# Antibody interface design against large ribosomal subunit protein uL24

Target, uL24: MAKPKIKFVPDSLHVKTGDIVYVISGKDKKMTGKVLKVFPKKGKIIVEGINIVTKHLKPSQVNPQGGVVQKEAAIFSSKVMLFDEKTKSPTRVGYEVRDGKKVRISKKSGEII

Starting Fv, with heavy (HC) and light (LC) chains each numbered sequentially: VH: QVQLVQSGGGVVQPGRSLKLSCLASGYSITSNQMNWVKQRPGRGLEWIGRIYPDIDFKHYNQDFKDRFTISRDKSKNTLYLQMNSLRPEDTAVYYCARQKGRDLIDWGQGTLVTVSS VL: DIQMTQSPSTLSASVGDRVTITCKASENIRDLLSWYQQKPGKAPKLLIYGASILQTGVPSRFSGSGSGTDFTLTISSLQPDDFATYYCGQLPFDDMTFGQGTKVEVK

The two are predicted to dock like this:
Amino acid sequence: MAKPKIKFVPDSLHVKTGDIVYVISGKDKKMTGKVLKVFPKKGKIIVEGINIVTKHLKPSQVNPQGGVVQKEAAIFSSKVMLFDEKTKSPTRVGYEVRDGKKVRISKKSGEII
Amino acid sequence: QVQLVQSGGGVVQPGRSLKLSCLASGYSITSNQMNWVKQRPGRGLEWIGRIYPDIDFKHYNQDFKDRFTISRDKSKNTLYLQMNSLRPEDTAVYYCARQKGRDLIDWGQGTLVTVSS
Amino acid sequence: DIQMTQSPSTLSASVGDRVTITCKASENIRDLLSWYQQKPGKAPKLLIYGASILQTGVPSRFSGSGSGTDFTLTISSLQPDDFATYYCGQLPFDDMTFGQGTKVEVK
């Protein structure tokens, strides 16, 4: 079959775990970070150092004192662009078929990423 | 428990090079960003740069990028700082540090580099 | 780069004193500030992150407060182990910057 199914891939995000991304909007605009987790169904991601929120832990058997911690909360993947390390800049992504496989391409450098 | 054990320092003449090592144990260096920090005698802390060791992506303080290179060997779980064209003002203790989120949560013991003519 | 200014540069205190150290950022960094403790001949150690959250194992006599540009580290009752140099630090956009340090020494 020569033609791929192009219409839309709703469970696929332009970024994946381990990518370095650049935040384009919101309070963390212009920051970069590594994607820690992807939630394809919700279109969200967790990025190290991004959208840090304060969480109050209730006292419990395992943590009798409770406490306060900070951790990354999810953001919409639409708030980030992939960071192309070759050009040292944010890039949009594209997709090509190579050797019968769909690969992700940086539109800035043309490299498979 | 995480440990960062540093080595490679010493006394060198101006213009020479040194390569510092930072051996990690208790975790894989690919799990975290790793940083180098400089401290001149009697002075404060100065950030040199960092690396994402899993993808070899680096970011430097502009003051150091021309002479200093951060690298790593994932199979040895080791971070490196290559320092070239050393000057007397490079005399300092150099620390490696593990980053989690936006904080330096674990530090090596430091390596003294002395550049004197 | 964001400049971090600490005061005082040196502070003389006695065991039992309440000690206050300030850190001012040149622009709004929200609560993204850390405090580090360094004893002579030793590496820095993370005390407080997120301006006010104690790192695991840090005694409760340490506390941090502030947001925006003005931050404070407080030691409610100074102990012999607390004579050290303290640094604030932050990571706003990829560069890490530190204050110049505050040395807390015995009176």

All structures and outcomes here came from computational prediction, and none was measured in a laboratory.

## The light chain around target Q70

LC G50K, in CDR-L2, was predicted to weaken binding relative to the starting design, which stayed the baseline. Lysine hydrogen-bonded to target Q70, which glycine had only grazed. However, LC I53 stopped packing against Q70 and HC G101 lost its backbone hydrogen bond to target E48, suggesting that the longer side chain disturbed the fit.

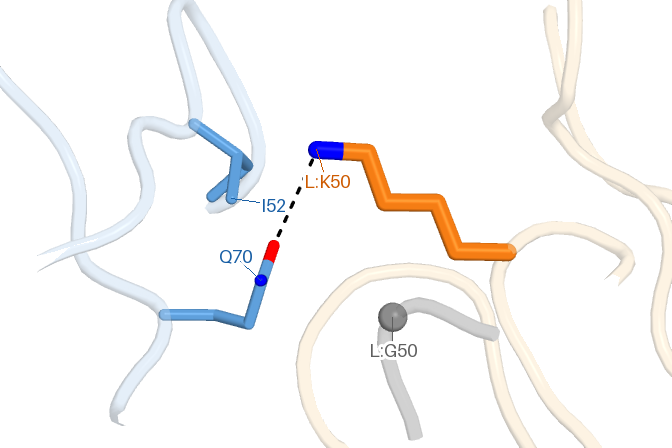
LC G50K beside target I52 and Q70, with the old side chain gray, the new one orange and target residues blue. In every panel, a dashed line is a polar contact in that particular model; a bond that most other predictions lack is treated as absent in the text.

LC D31N, in CDR-L1, came out about level with the baseline and was not kept. Aspartate's hydrogen bond to target Q70 gave way to a faint contact, so that bond probably contributed little.

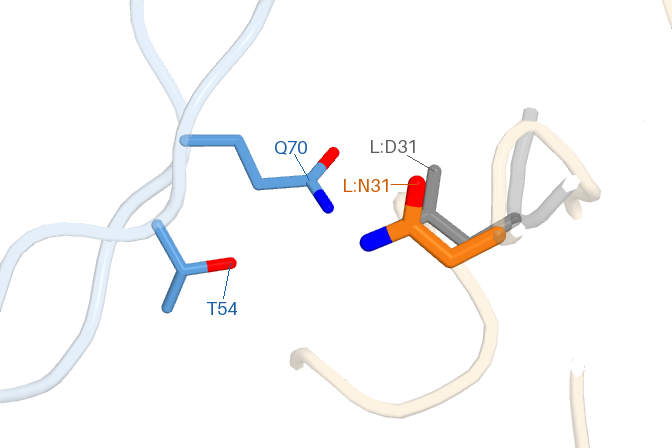
LC D31N near target T54 and Q70.

Framework replacement LC Y49F, paired with LC F93R in CDR-L3, came out ahead in the prediction and became the baseline. LC F49 still lay against target Q70 without the hydroxyl, while LC R93 largely gave up the old ring's packing against target K30 and M31. Elsewhere, HC Q33 gained packing with target E48, as did HC D54 and I55 with target K34, though HC G101 lost its bond to E48. The benefit may have been indirect, and neither replacement could be credited alone.

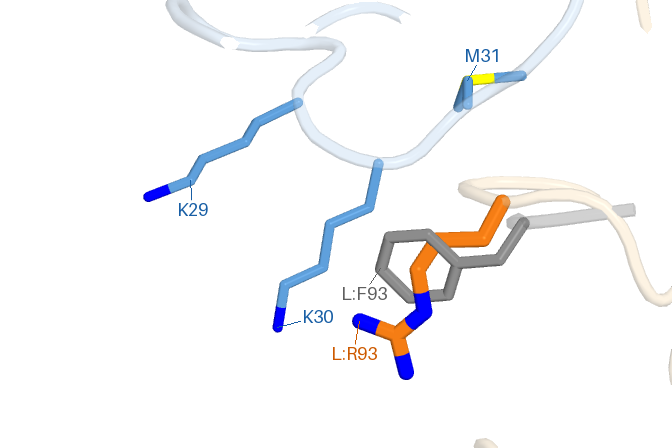
LC F93R with target K29, K30 and M31.

## CDR-H2 beside target I20 and K34

Combining HC Y52K with LC F49M was predicted to weaken binding greatly. HC Y52 had rested against target I20, G33 and K34, and LC F49 against target Q70, but this candidate could not be placed reliably. Repulsion between the new lysine and K34 was one possible cause, although two aromatic rings were also removed.

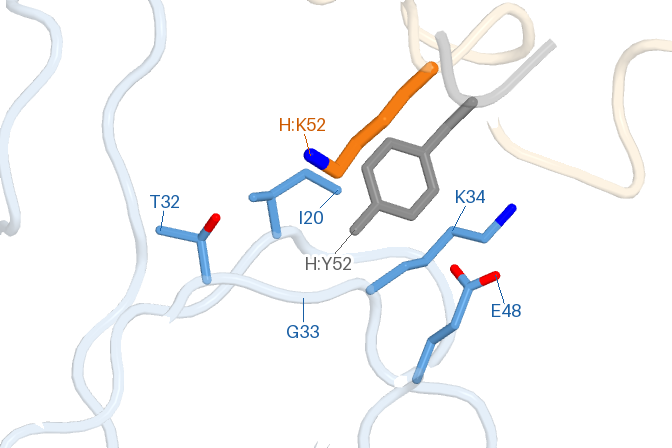
HC Y52K with target I20, T32, G33, K34 and E48.

HC Y52E alone left predicted binding about the same, and tyrosine was retained. In a shifted pose, glutamate packed against target I20 and T32 and hydrogen-bonded to T32. Losses included the salt bridge from HC D54 to target K34, while gains included a backbone hydrogen bond from HC S31 to K34 and packing of HC I55 against target F83. The rearrangement apparently compensated for the missing ring.

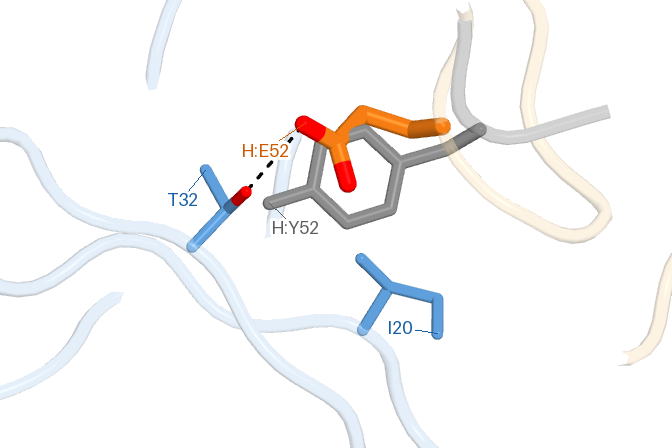
HC Y52E near target I20 and T32, with the old binder laid onto the new pose.

## The CDR3 loops around target M31 and I52

A candidate carrying HC R102S and LC P92V came out behind in the prediction. HC R102 had formed a salt bridge with target D28, packed against M31 and I52, and hydrogen-bonded to the G49 backbone. Serine merely brushed I52. LC position 92 skimmed target M31 with either side chain, making the loss of arginine the likelier cause.

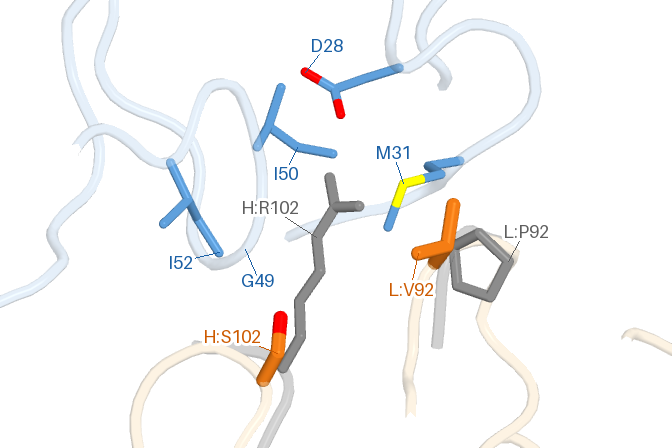
HC R102S and LC P92V with target D28, M31, G49 and I52.

On its own, HC R102M was predicted to weaken binding. Methionine packed against target G49 and I52, and LC L32 gained contact with I52, but arginine's salt bridge and hydrogen bond were gone. Hydrophobic contact seemed an incomplete substitute for polar bonding here.

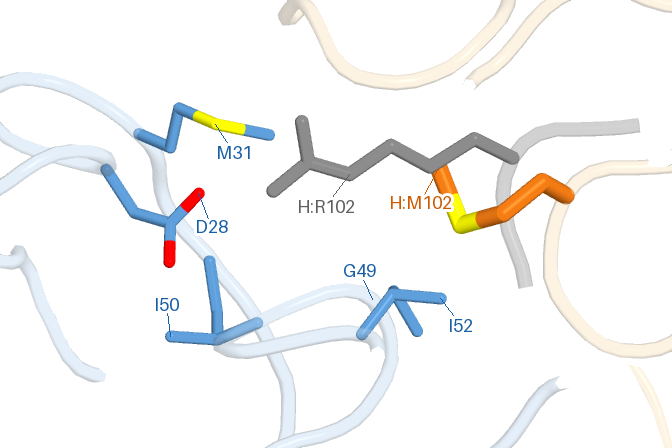
HC R102M beside target D28, M31, G49 and I52.

Together, LC L91M and LC R93L made little difference to the prediction and were not carried forward. Position 91 remained at the fringe of target M31, while position 93 exchanged a faint M31 contact for packing against target K30. A positive charge at LC position 93 therefore looked dispensable.

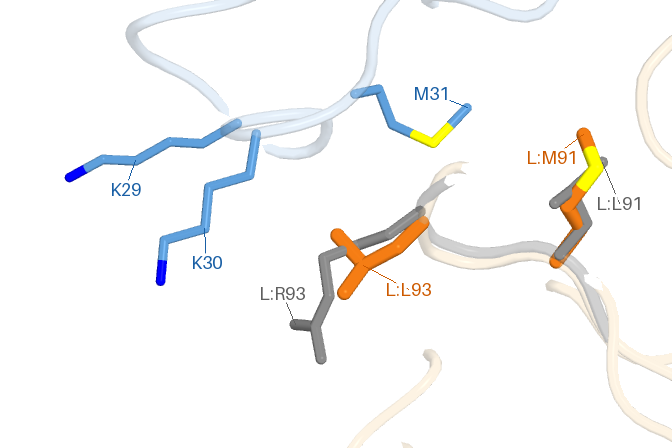
LC L91M and LC R93L near target K29, K30 and M31.

HC G101L, in CDR-H3, was predicted to strengthen binding and joined the baseline. Glycine had made only glancing contact with target G49, I52 and E72, whereas leucine nestled against I52, Q70, K71 and E72. It probably filled unused space, meeting both the isoleucine and the nonpolar portions of the surrounding polar residues.

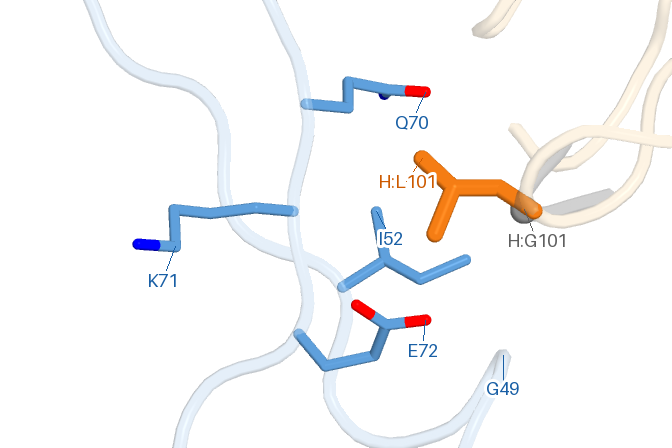
HC G101L among target G49, I52, Q70, K71 and E72.

## Loops of both chains along target K27 to K34

With HC D56G in CDR-H2 and LC L32M in CDR-L1, predicted binding held roughly steady, and the baseline stood. HC position 56 lost a marginal contact with target E85. LC position 32 traded a light touch on target I52 for packing against M31, so the added contact brought no evident net gain.

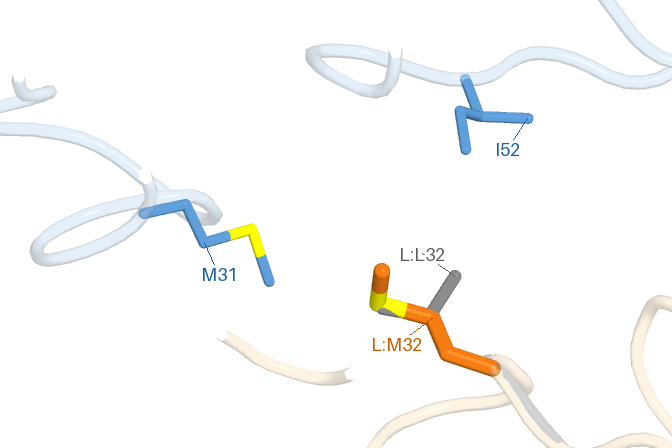
LC L32M with target M31 and I52.

The pairing of HC R102V with LC R30P, in CDR-L1, fell behind in the prediction. Valine kept only the packing against target I52. Proline made no lasting contact, whereas LC R30 had lain against target K27, despite their like charges, and formed a salt bridge with D28. LC D94 also lost its hold on target T32. Removing both bridges to D28 and the bond to target G49 plausibly hurt, though each replacement's share was unresolved.

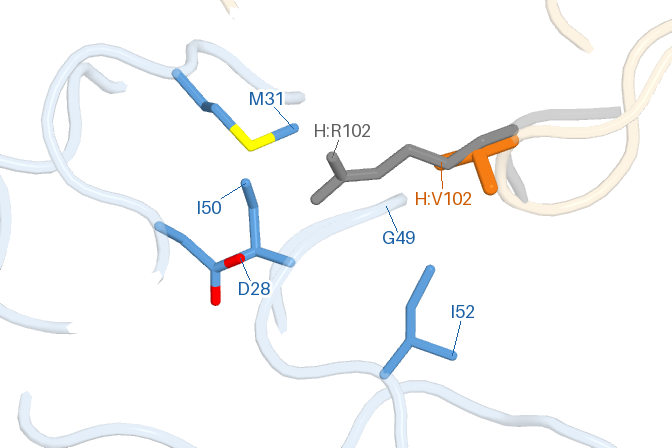
HC R102V near target D28, M31, G49 and I52.

LC D94N, in CDR-L3, came out about even and was not adopted. Asparagine preserved the packing and hydrogen bond with target T32 and added a bond to its backbone. This site appeared to accept a polar partner with or without a charge.

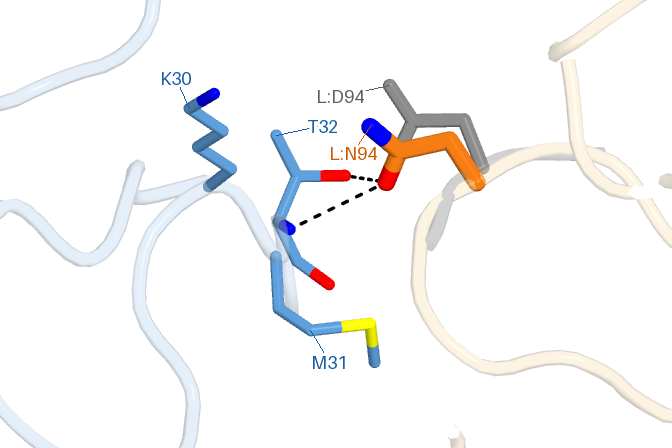
LC D94N beside target K30, M31 and T32.

HC I55K, in CDR-H2, together with LC G50A came out far behind in the prediction. HC I55 had packed against target I20 and K34, and LC G50 had grazed target Q70. No dependable pose emerged, so the new contacts were unknown. Lysine may have suited neither hydrophobic I20 nor positive K34, but crowding by the alanine could not be excluded.

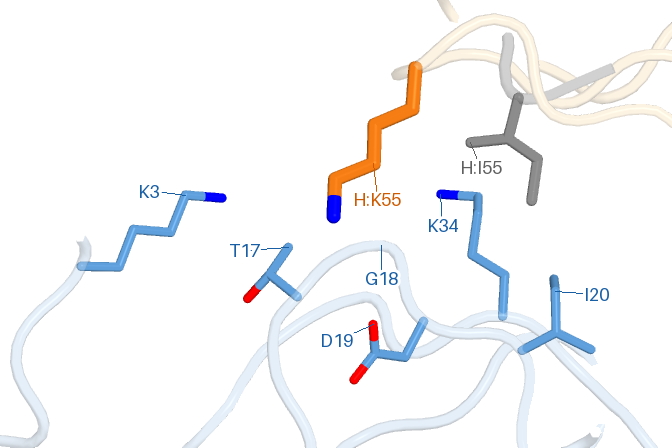
HC I55K with target G18, D19, I20 and K34.

Predicted binding was essentially unchanged by HC R102H, and arginine stayed. Histidine lost the salt bridge to target D28 and the packing against M31 and I52, yet rested on G49 and kept the hydrogen bond to its backbone. Serine, methionine and valine had all lacked that bond, suggesting that it mattered more than the charge.

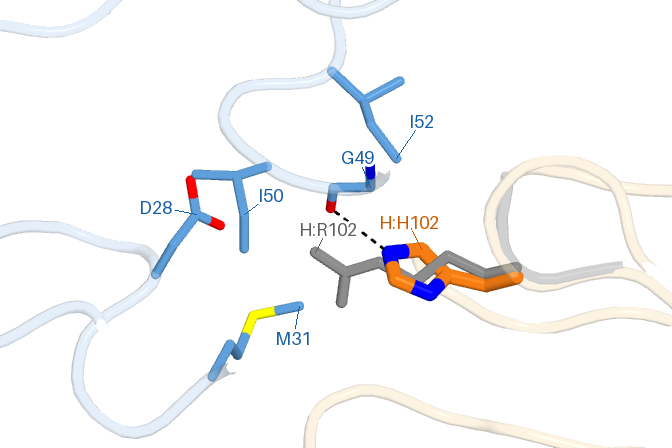
HC R102H with target D28, M31, G49 and I52.

HC I55L combined with LC P92E was predicted to strengthen binding, and both entered the baseline. Leucine packed against target I20 and K34 as isoleucine had. Glutamate replaced proline's faint contact with target M31 and sat near the like-charged D28, while HC D54 lost its packing against K34. These contacts did not explain the gain, and neither replacement was tried alone.

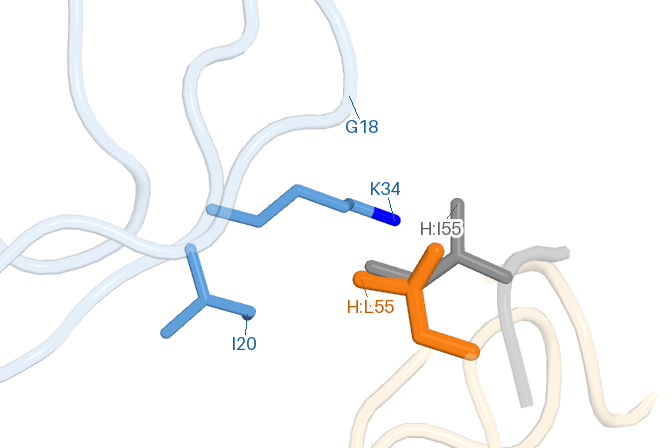
HC I55L beside target G18, I20 and K34.

## The whole interface

The best design carried HC I55L and G101L with LC Y49F, P92E and F93R. It came out far ahead of the start in the prediction, with a confidently modelled interface.

Final sequence: VH: QVQLVQSGGGVVQPGRSLKLSCLASGYSITSNQMNWVKQRPGRGLEWIGRIYPDLDFKHYNQDFKDRFTISRDKSKNTLYLQMNSLRPEDTAVYYCARQKLRDLIDWGQGTLVTVSS VL: DIQMTQSPSTLSASVGDRVTITCKASENIRDLLSWYQQKPGKAPKLLIFGASILQTGVPSRFSGSGSGTDFTLTISSLQPDDFATYYCGQLERDDMTFGQGTKVEVK

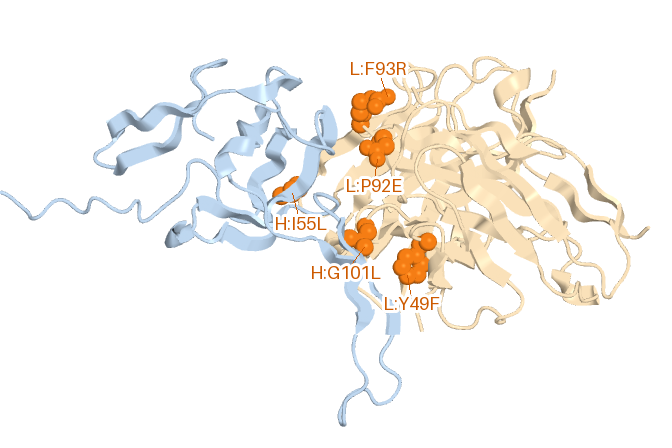
The final complex, with the target pale blue, the binder pale orange and side chains that differ from the start as orange spheres.

In CDR-H3, the predictions favored a hydrophobic side chain at HC 101, where leucine against target I52 and Q70 to E72 gave the only gain traceable to one replacement. At HC 102, they favored a hydrogen-bond donor able to reach the target G49 backbone, either arginine or histidine.

In CDR-H2, the preferred design covered target I20 with HC Y52, aliphatic L55 and aromatic F57, while acidic HC D54 paired with target K34. Glutamate was also tolerated at HC 52. On the other chain, basic LC R30 met target D28, nonpolar LC F49 and I53 lay against target Q70, and either aspartate or asparagine at LC 94 bonded to target T32.

The predictions disfavored lysine at LC 50 and side chains at HC 102 that gave up the backbone bond. Lysine at HC 52 or 55, near target K34, also looked worth avoiding, although each was tried only alongside another replacement.